The starting design is a 92-residue helical minibinder that lays its first helix across its target, a putative addiction module antidote protein from an unclassified Methylobacterium.

Target: MAIETQPWDAAEVLNTPADIAAYLDTYLEDGTQEEVLRALNTIARSKGMSALARETGISREALYKAFSDNGNPTLDTLLRVLKAFGVRLAVAA

Starting binder: SAKEKFFRKVFYMMADKVQEFEQEKGGIIGFEEFKDEFDKQFPKIVARVKKYVAENPGQEPVDVTKEDEDFYYKLFYKFFFNKLFPGEPVNQ

The predicted pose of the binder on its target:
């Protein structure tokens, strides 16, 4: 017997830069490009796409396309977005 | 701790899988149907994270016991059940 769910969005648990970093790192460590892009999309929704677009100078439509399942954002796009999330890339050995 | 970091990764992956499942079902899910999907995904994700930790020398060793898995299974199941079905009693 099925009932109507309340929609669940993983973005609900991403409240601080530390949460964002840990969440994204989960997929950067051991994820496909598709999983990383989905994680970036989830984080973008937690920040708000309009605010992210304003902070990065990238249109909302371009951000949606960049983080789609088949997206391939430029390095410039990725770095601008990460900066807006309050996180940075680091190289782990 | 290393155990907490381990299950934090499991939690985030489960959060995404639950979201994907809810969307796939169009927001209409049976309780047994949710339990079946959760029981499918949770051990797969635990195994995935175990494999990653074992294969990466930069990772702190972690001893994840069956008791640990049972504890976090119950904790995460209750969390996501309550998110999807607010006001319903969580019975497995």
């Amino acid at each position: 017997m099925a009932i109507e769910t309340q929609p669940w969005d993983a973005a609900e648990v991403l409240n601080t830069p530390a949460d964002i970093a840990a969440y994204l790192d989960t997929y950067l460590e051991d994820g496909t490009q598709e999983e990383v892009l989905r994680a970036l999309n989830t984080i973008a929704r937690s920040k708000g796409m309009s605010a992210l677009a304003r902070e990065t100078g990238i249109s909302r439509e371009a951000l949606y396309k960049a983080f789609s399942d088949n997206g391939n954002p430029t390095l410039d796009t990725l770095l601008r977005v990460l900066k807006a999330f309050g996180v940075r890339l680091a190289v782990a050995a | 701790s290393a155990k907490e970091k381990f299950f934090r990764k499991v939690f985030y992956m489960m959060a995404d899988k639950v979201q994907e499942f809810e969307q796939e079902k169009g927001g209409i899910i049976g309780f047994e149907e949710f339990k079946d999907e959760f029981d499918k995904q949770f051990p797969k994700i635990v195994a995935r994270v175990k494999k990653y930790v074992a294969e990466n020398p930069g990772q702190e060793p972690v001893d994840v016991t069956k008791e640990d898995e049972d504890f976090y299974y119950k904790l995460f199941y209750k969390f996501f059940f309550n998110k999807l079905f607010p006001g319903e009693p969580v019975n497995q």

That first helix meets a helical surface that includes the target's Val13, Ala22, Tyr23 and Tyr27. The target's extended N-terminal segment runs along the binder's loops, with its Trp8 between binder helices 1 and 3, while binder helix 2 reaches the target's Asp30 and Glu35. All structures and binding outcomes here are computed, and none has been measured.

Each round mutates the parent, the best binder so far. We begin with R8F and K83V. Arg8, in helix 1, rests on the target's Ala22, and Lys83, in helix 3, lies against target Trp8 and forms a salt bridge with Glu12. This binder is predicted to bind more weakly than the parent. Phe8 finds no steady partner, and Val83 keeps the tryptophan contact but cannot pair with a charge. Either loss could matter.

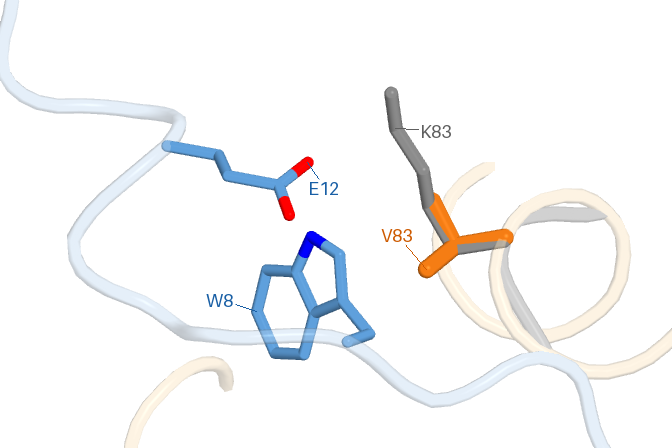
K83V beside target Trp8 and Glu12, with the old side chain in gray, the new one in orange and target residues in blue. Only one of the repeated predictions is pictured each time, with dashes for its possible hydrogen bonds; some don't hold up in repeat predictions, and the text doesn't count them.

Round 2 tries R48K and E88I. From helix 2, Arg48 forms salt bridges with the target's Asp30 and Glu35 and hydrogen-bonds to the Asp30 backbone. Glu88, in the binder's tail, touches target Ile3. In terms of predicted binding, the pair makes the binder far inferior to the parent. Lys48 retains only Glu35, and Ile88 just grazes Ile3. Lysine keeps the charge but probably cannot span partners as arginine's broad guanidinium group does.

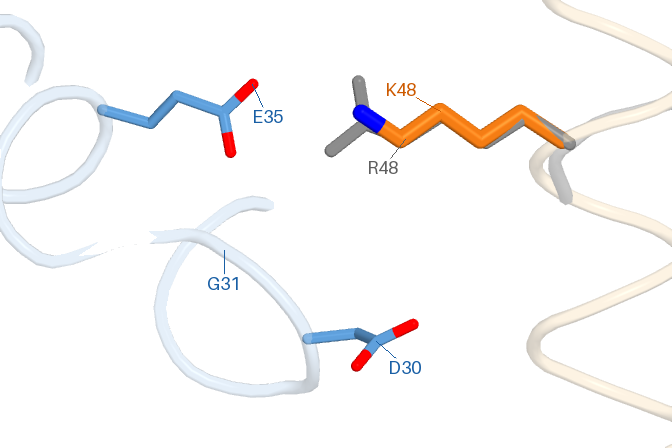
R48K with target Asp30, Gly31 and Glu35.

Next come D16G and E88A. Asp16, in helix 1, hydrogen-bonds to the target's Tyr23 and Tyr27, while Glu88 meets its Ile3. Honestly, this mutant looks like a big step backward in the model. Gly16 loses the tyrosine bonds and Ala88 loses hold of Ile3. Glycine also tends to destabilize helices, a possible further cost.

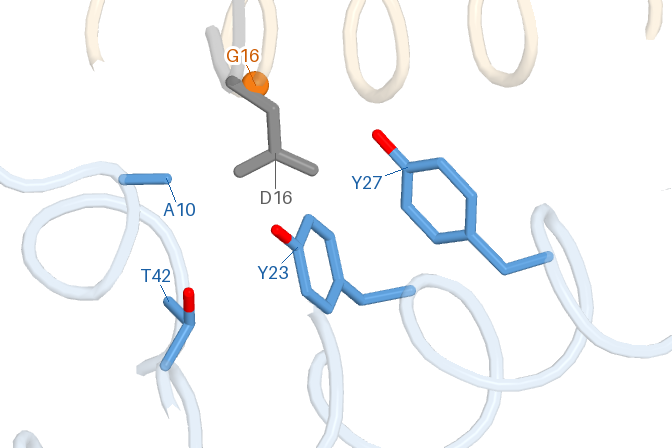
D16G near target Tyr23 and Tyr27.

Round 4 makes Y12F and E22Q, both in helix 1. Tyr12 nestles among the target's Val13, Ala22 and Tyr23, and Glu22 hydrogen-bonds to its Thr5. Owing to these mutations, the modelled complex strengthens. Phe12 keeps the same neighbors without a hydroxyl. Gln22 keeps Thr5, adds hydrogen bonds to the target backbone at Gln6 and Trp8, and touches Pro7. Its amide can donate hydrogen bonds where a carboxylate cannot, which plausibly helps, though the two effects cannot be separated. Both mutations carry forward into the new parent.

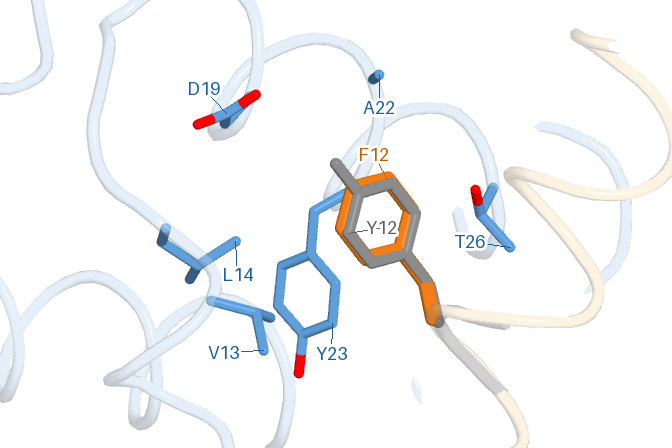
Y12F among target Val13, Ala22 and Tyr23.

Round 5 pairs A15V with D16N. Ala15, in helix 1, only brushes the target's Trp8 and Ala10, and Asp16 holds its Tyr23 and Tyr27. With these mutations in place, the binder is predicted to underperform the parent badly. Yet Asn16 keeps the tyrosine bonds, and Val15 fills in against target Trp8, Ala10 and Val13. The binder's Phe12 slips off Val13, so crowding may contribute, as may the loss of aspartate's charge.

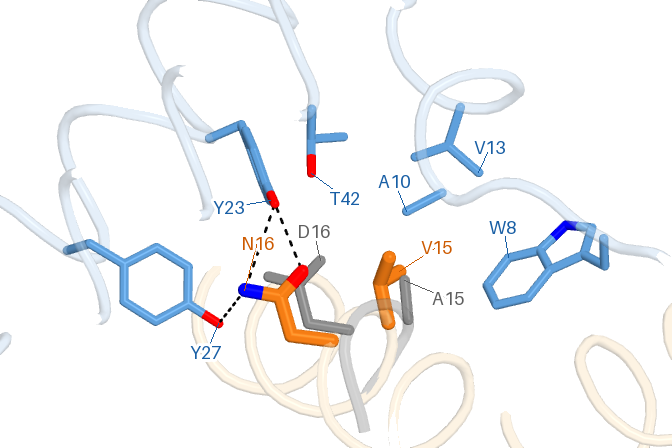
D16N and A15V with target Trp8, Val13, Tyr23 and Tyr27.

Round 6 brings F12W and E88D. Phe12 sits against the target's Val13, Ala22 and Tyr23, while Glu88 now only skims its Ile3. The computed binding is much weaker than the parent's. Trp12 gives up Val13, and Asp88 makes no lasting contact. The larger ring may fit this patch poorly.

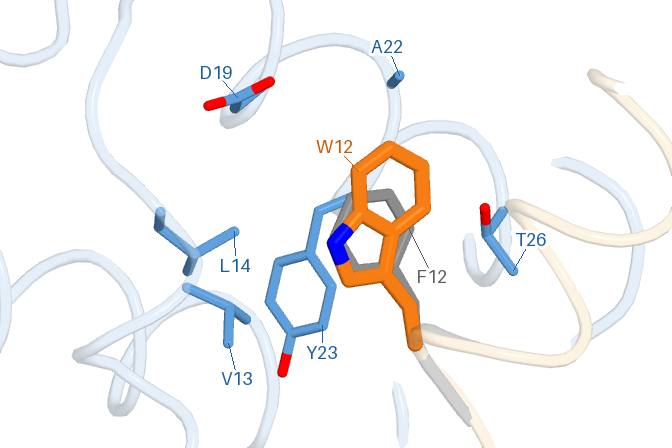
F12W among target Val13, Ala22 and Tyr23.

Then come F80L and F85W. Phe80, in helix 3, borders the target's Trp8, and Phe85, in the following loop, covers its Ile3 and Thr5. For binding, the pair is expected to leave the design inferior to the parent. Leu80 still reaches Trp8, and Trp85 keeps Thr5 but trades Ile3 for a hydrogen bond to the target's Glu4 backbone. That bond may not repay the lost nonpolar contact.

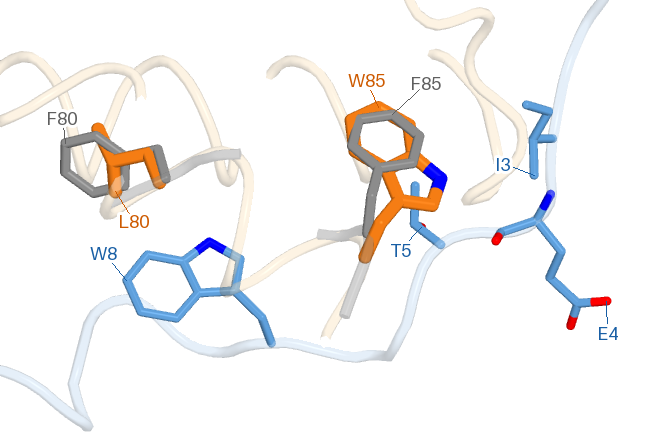
F85W and F80L with target Ile3, Glu4, Thr5 and Trp8.

Round 8 tests F11V and D16E in helix 1. Phe11 leans on the target's Val13, and Asp16 links its Tyr23 and Tyr27. This mutant looks like a major step backward in the prediction. Val11 falls short of Val13, and Glu16 bonds to target Tyr23 and Thr42, giving up the Tyr27 hydrogen bond. Side-chain length seems to matter at one or both sites.

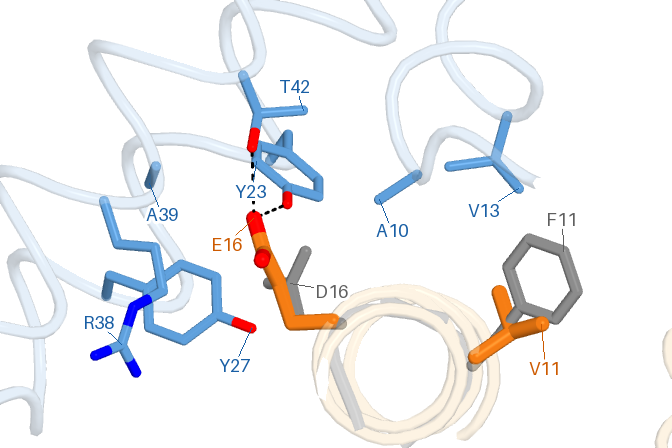
D16E and F11V with target Val13, Tyr23, Tyr27 and Thr42.

Round 9 combines F12L and I29D. Phe12 occupies the patch around the target's Ala22, while Ile29, in the first loop, pairs backbones with target Ile3 and lies against Thr5. With this pair, the predicted complex weakens sharply. The model cannot place the binder reliably, so there are no contacts to interpret. Losing an aromatic ring and adding charge at a nonpolar contact are both plausible causes.

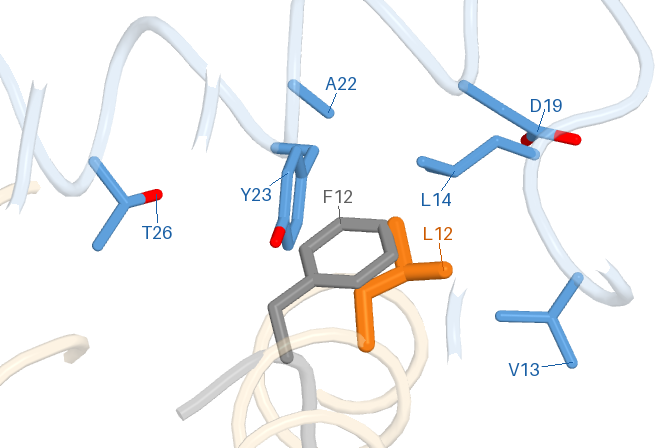
F12L at the site of target Val13, Ala22 and Tyr23.

Round 10 introduces G30D and R48A. The loop residue Gly30 passes lightly by the target's Met1, Ala2 and Ile3, and Arg48 engages its Asp30 and Glu35. In the model, this binder appears to fall far short of the parent. Again no dependable arrangement emerges. Alanine cannot form arginine's salt bridges, and an extra acid may be unwelcome on this acidic target.

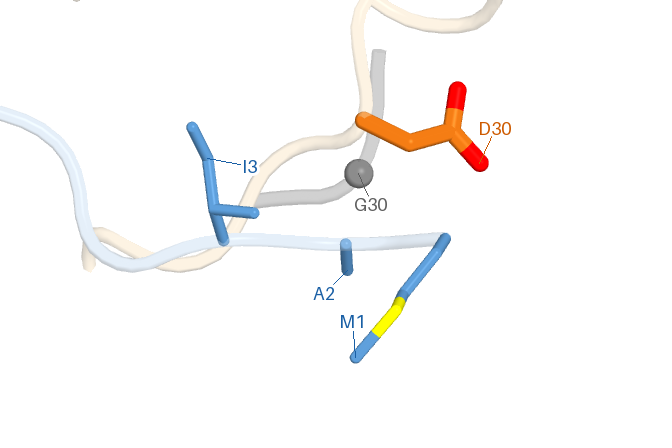
G30D near target Met1, Ala2 and Ile3.

Next are D16A and Y52Q. Asp16 bonds to the target's Tyr23 and Tyr27, and Tyr52, in helix 2, lies over its Glu29 and Asp30. The mutant is predicted to bind far more weakly than the parent. Gln52 adds hydrogen bonds to target Asp30 and the Thr26 backbone, but Ala16 hardly reaches the tyrosines. Given the earlier replacements of Asp16, its loss is the likelier culprit.

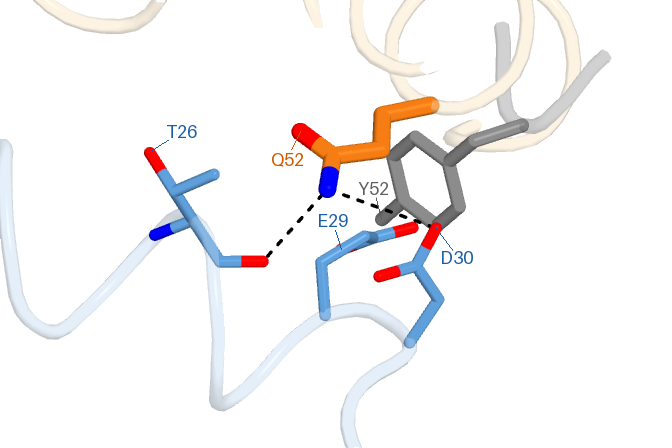
Y52Q with target Thr26, Glu29 and Asp30.

Round 12 makes R48H and F79M. Arg48 bridges the target's Asp30 and Glu35, and Phe79, in helix 3, contacts its Val13. As a predicted binder, the result is far inferior to the parent. His48 manages only a hydrogen bond to Asp30, and Met79 has no consistent contact. Histidine, shorter and mostly neutral, is probably a poor substitute between these acids.

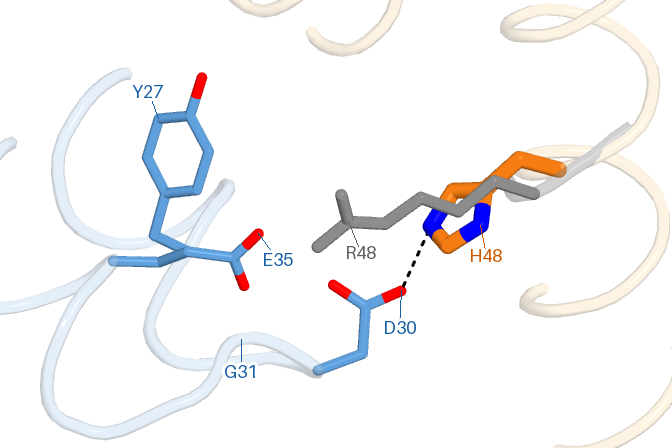
R48H with target Asp30 and Glu35.

Round 13 tries R8M and A15V. Arg8 rests on the target's Ala22, and Ala15 sits just within reach of its Trp8 and Ala10. The modelled mutant looks like a step backward. Met8 keeps Ala22 and Val15 gains contacts, but, as in round 5, the binder's Phe12 loses target Val13. The repeat suggests that valine crowds a useful neighbor.

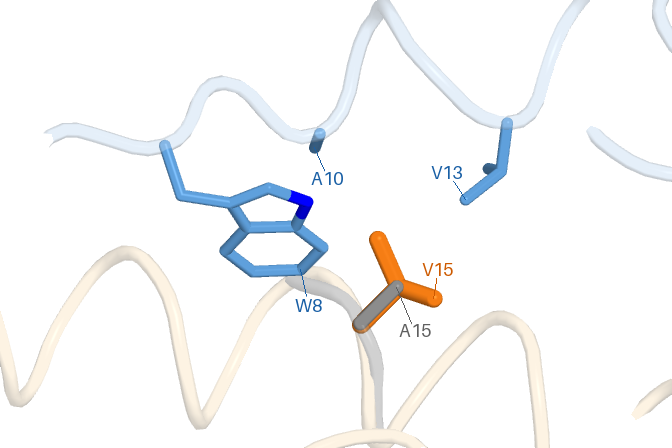
A15V with target Trp8, Ala10 and Val13.

Round 14 pairs I29Y with F79W. Ile29 runs along the target's Ile3 and Thr5, and Phe79 meets its Val13. Owing to these mutations, the computed complex weakens. Both new residues keep the old contacts, but the binder's Leu84 leaves target Thr5, and its Gln22 drops the bond to the Trp8 backbone. The extra bulk may disturb the seating of that segment.

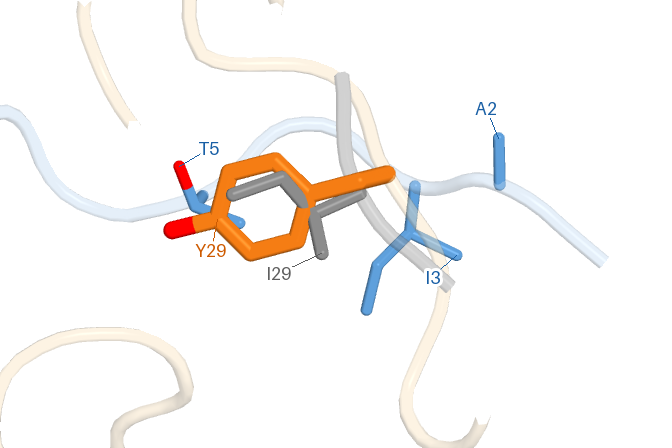
I29Y beside target Ala2, Ile3 and Thr5.

Round 15 brings P43N and E88Y. Pro43, in helix 2, has no steady contact with the target, and Glu88 skims its Ile3. With these in place, the binder is predicted to outbind the parent. Tyr88 settles against Ile3, perhaps offering a broader nonpolar face than the isoleucine, alanine or aspartate tried earlier. Asn43 stays out of the interface, but removing a proline could steady its helix, so the credit is uncertain. Both mutations join the parent.

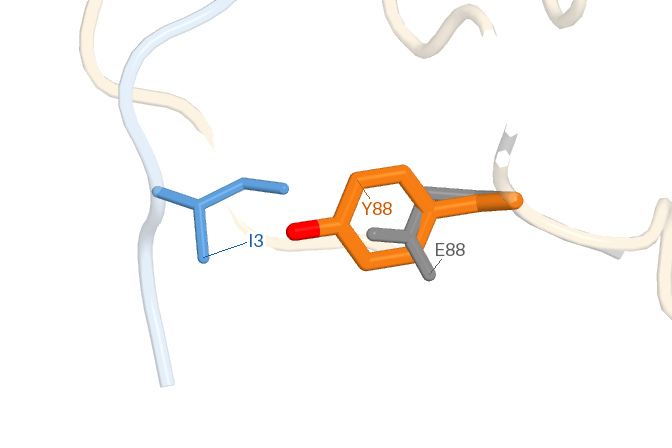
E88Y next to target Ile3.

Round 16 tests G27P and F79Y. Gly27, in the first loop, hydrogen-bonds through its backbone to the target's Thr5, and Phe79 now touches target Trp8 and Val13. This binder is expected to bind about as strongly as the parent. Pro27 preserves the Thr5 bonds, while Tyr79 merely brushes Val13. A new backbone bond from the binder's Phe31 to target Met1 may offset that loss. The parent stays.

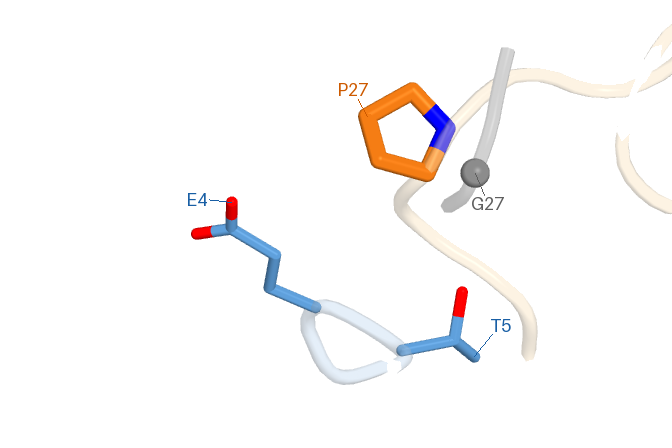
G27P beside target Glu4 and Thr5.

Then come E20D and K83T. Glu20, in helix 1, is only fleetingly near the target's Arg38, and Lys83 lies on its Trp8, with no Glu12 salt bridge in this parent. In predicted binding, the pair puts the binder on par with the parent. Asp20 forms a salt bridge with Arg38 and Thr83 keeps Trp8, but the binder's Gln19 and Gln22 shed some contacts. Gains and losses may cancel, and neither mutation is kept.

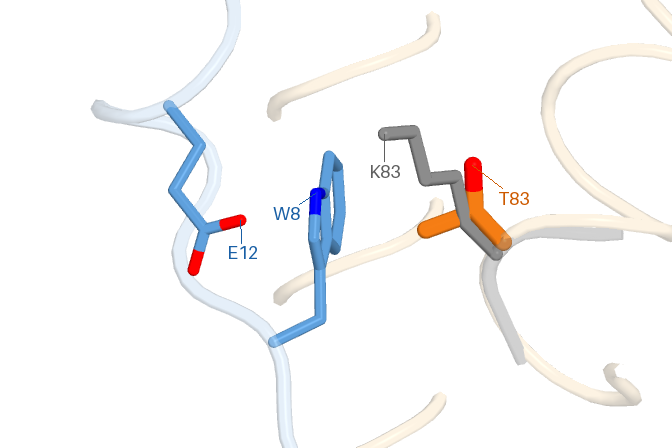
K83T with target Trp8 and Glu12.

Round 18 makes Q19E and L84R. Gln19, in helix 1, hydrogen-bonds to the target's Asp9, Arg45 and Ala10 backbone. Leu84, in helix 3, contacts target Thr5 and Trp8 and pairs backbones with Gln6. Honestly, the prediction looks like a large step backward. Glu19 forms a salt bridge with Arg45 but brings its negative charge close to Asp9. Arg84 bonds to Thr5 and Gln6 but leaves Trp8, and the binder's Gln22 and Gly27 lose hydrogen bonds to this segment. Repulsion and competition for partners probably outweigh the gains.

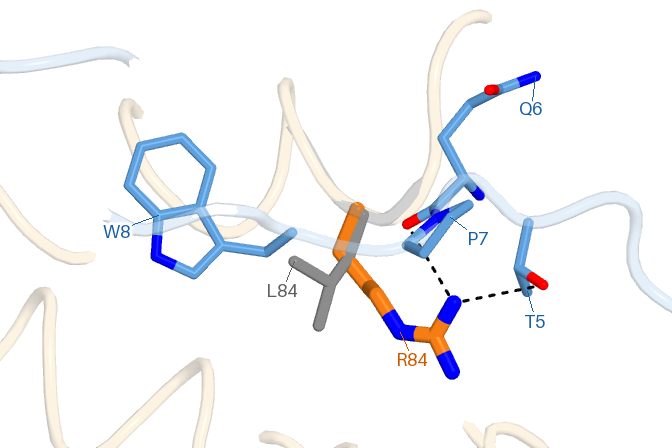
L84R with target Thr5, Gln6, Pro7 and Trp8.

The best design overall comes from round 15 and carries Y12F, E22Q, P43N and E88Y. It has a confidently modelled interface and is predicted to bind far better than the start.

Final binder: SAKEKFFRKVFFMMADKVQEFQQEKGGIIGFEEFKDEFDKQFNKIVARVKKYVAENPGQEPVDVTKEDEDFYYKLFYKFFFNKLFPGYPVNQ

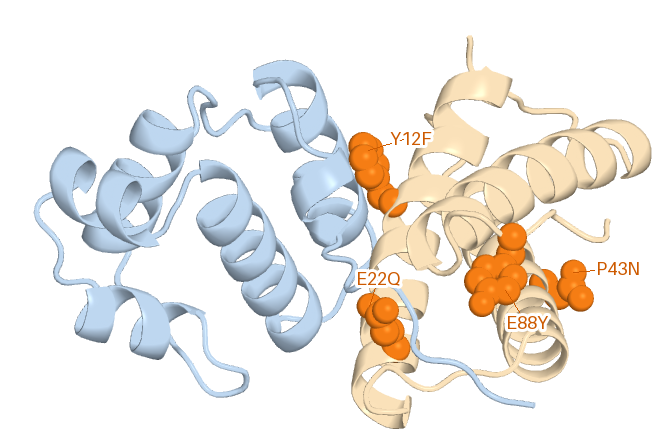
The final complex, with the target in pale blue, the binder in pale orange and side chains that differ from the start as orange spheres.

So what does this target want? Mutations always came in pairs, so these preferences are inferences. Against its helical surface, the predictions favor phenylalanines at binder positions 11 and 12, a small residue at 15, aspartate at 16 for the tyrosines, and arginine at 48 for the acidic patch. Every pair that replaced Asp16 or Arg48 fared far worse, even with conservative substitutions.

Along the target's N-terminal segment, the predictions favor neutral amides at binder positions 19 and 22, backbone pairing through 27, 29 and 84, and nonpolar cover for target Ile3, Thr5 and Trp8 from the binder's Ile29, Phe80, Leu84, Phe85 and Tyr88. Binder positions 20, 27 and 83 seem to allow some variation. The predictions argue against tryptophan at 12, 79 or 85, an acid beside the target's Asp9, and any new contact that comes at a well-placed neighbor's expense.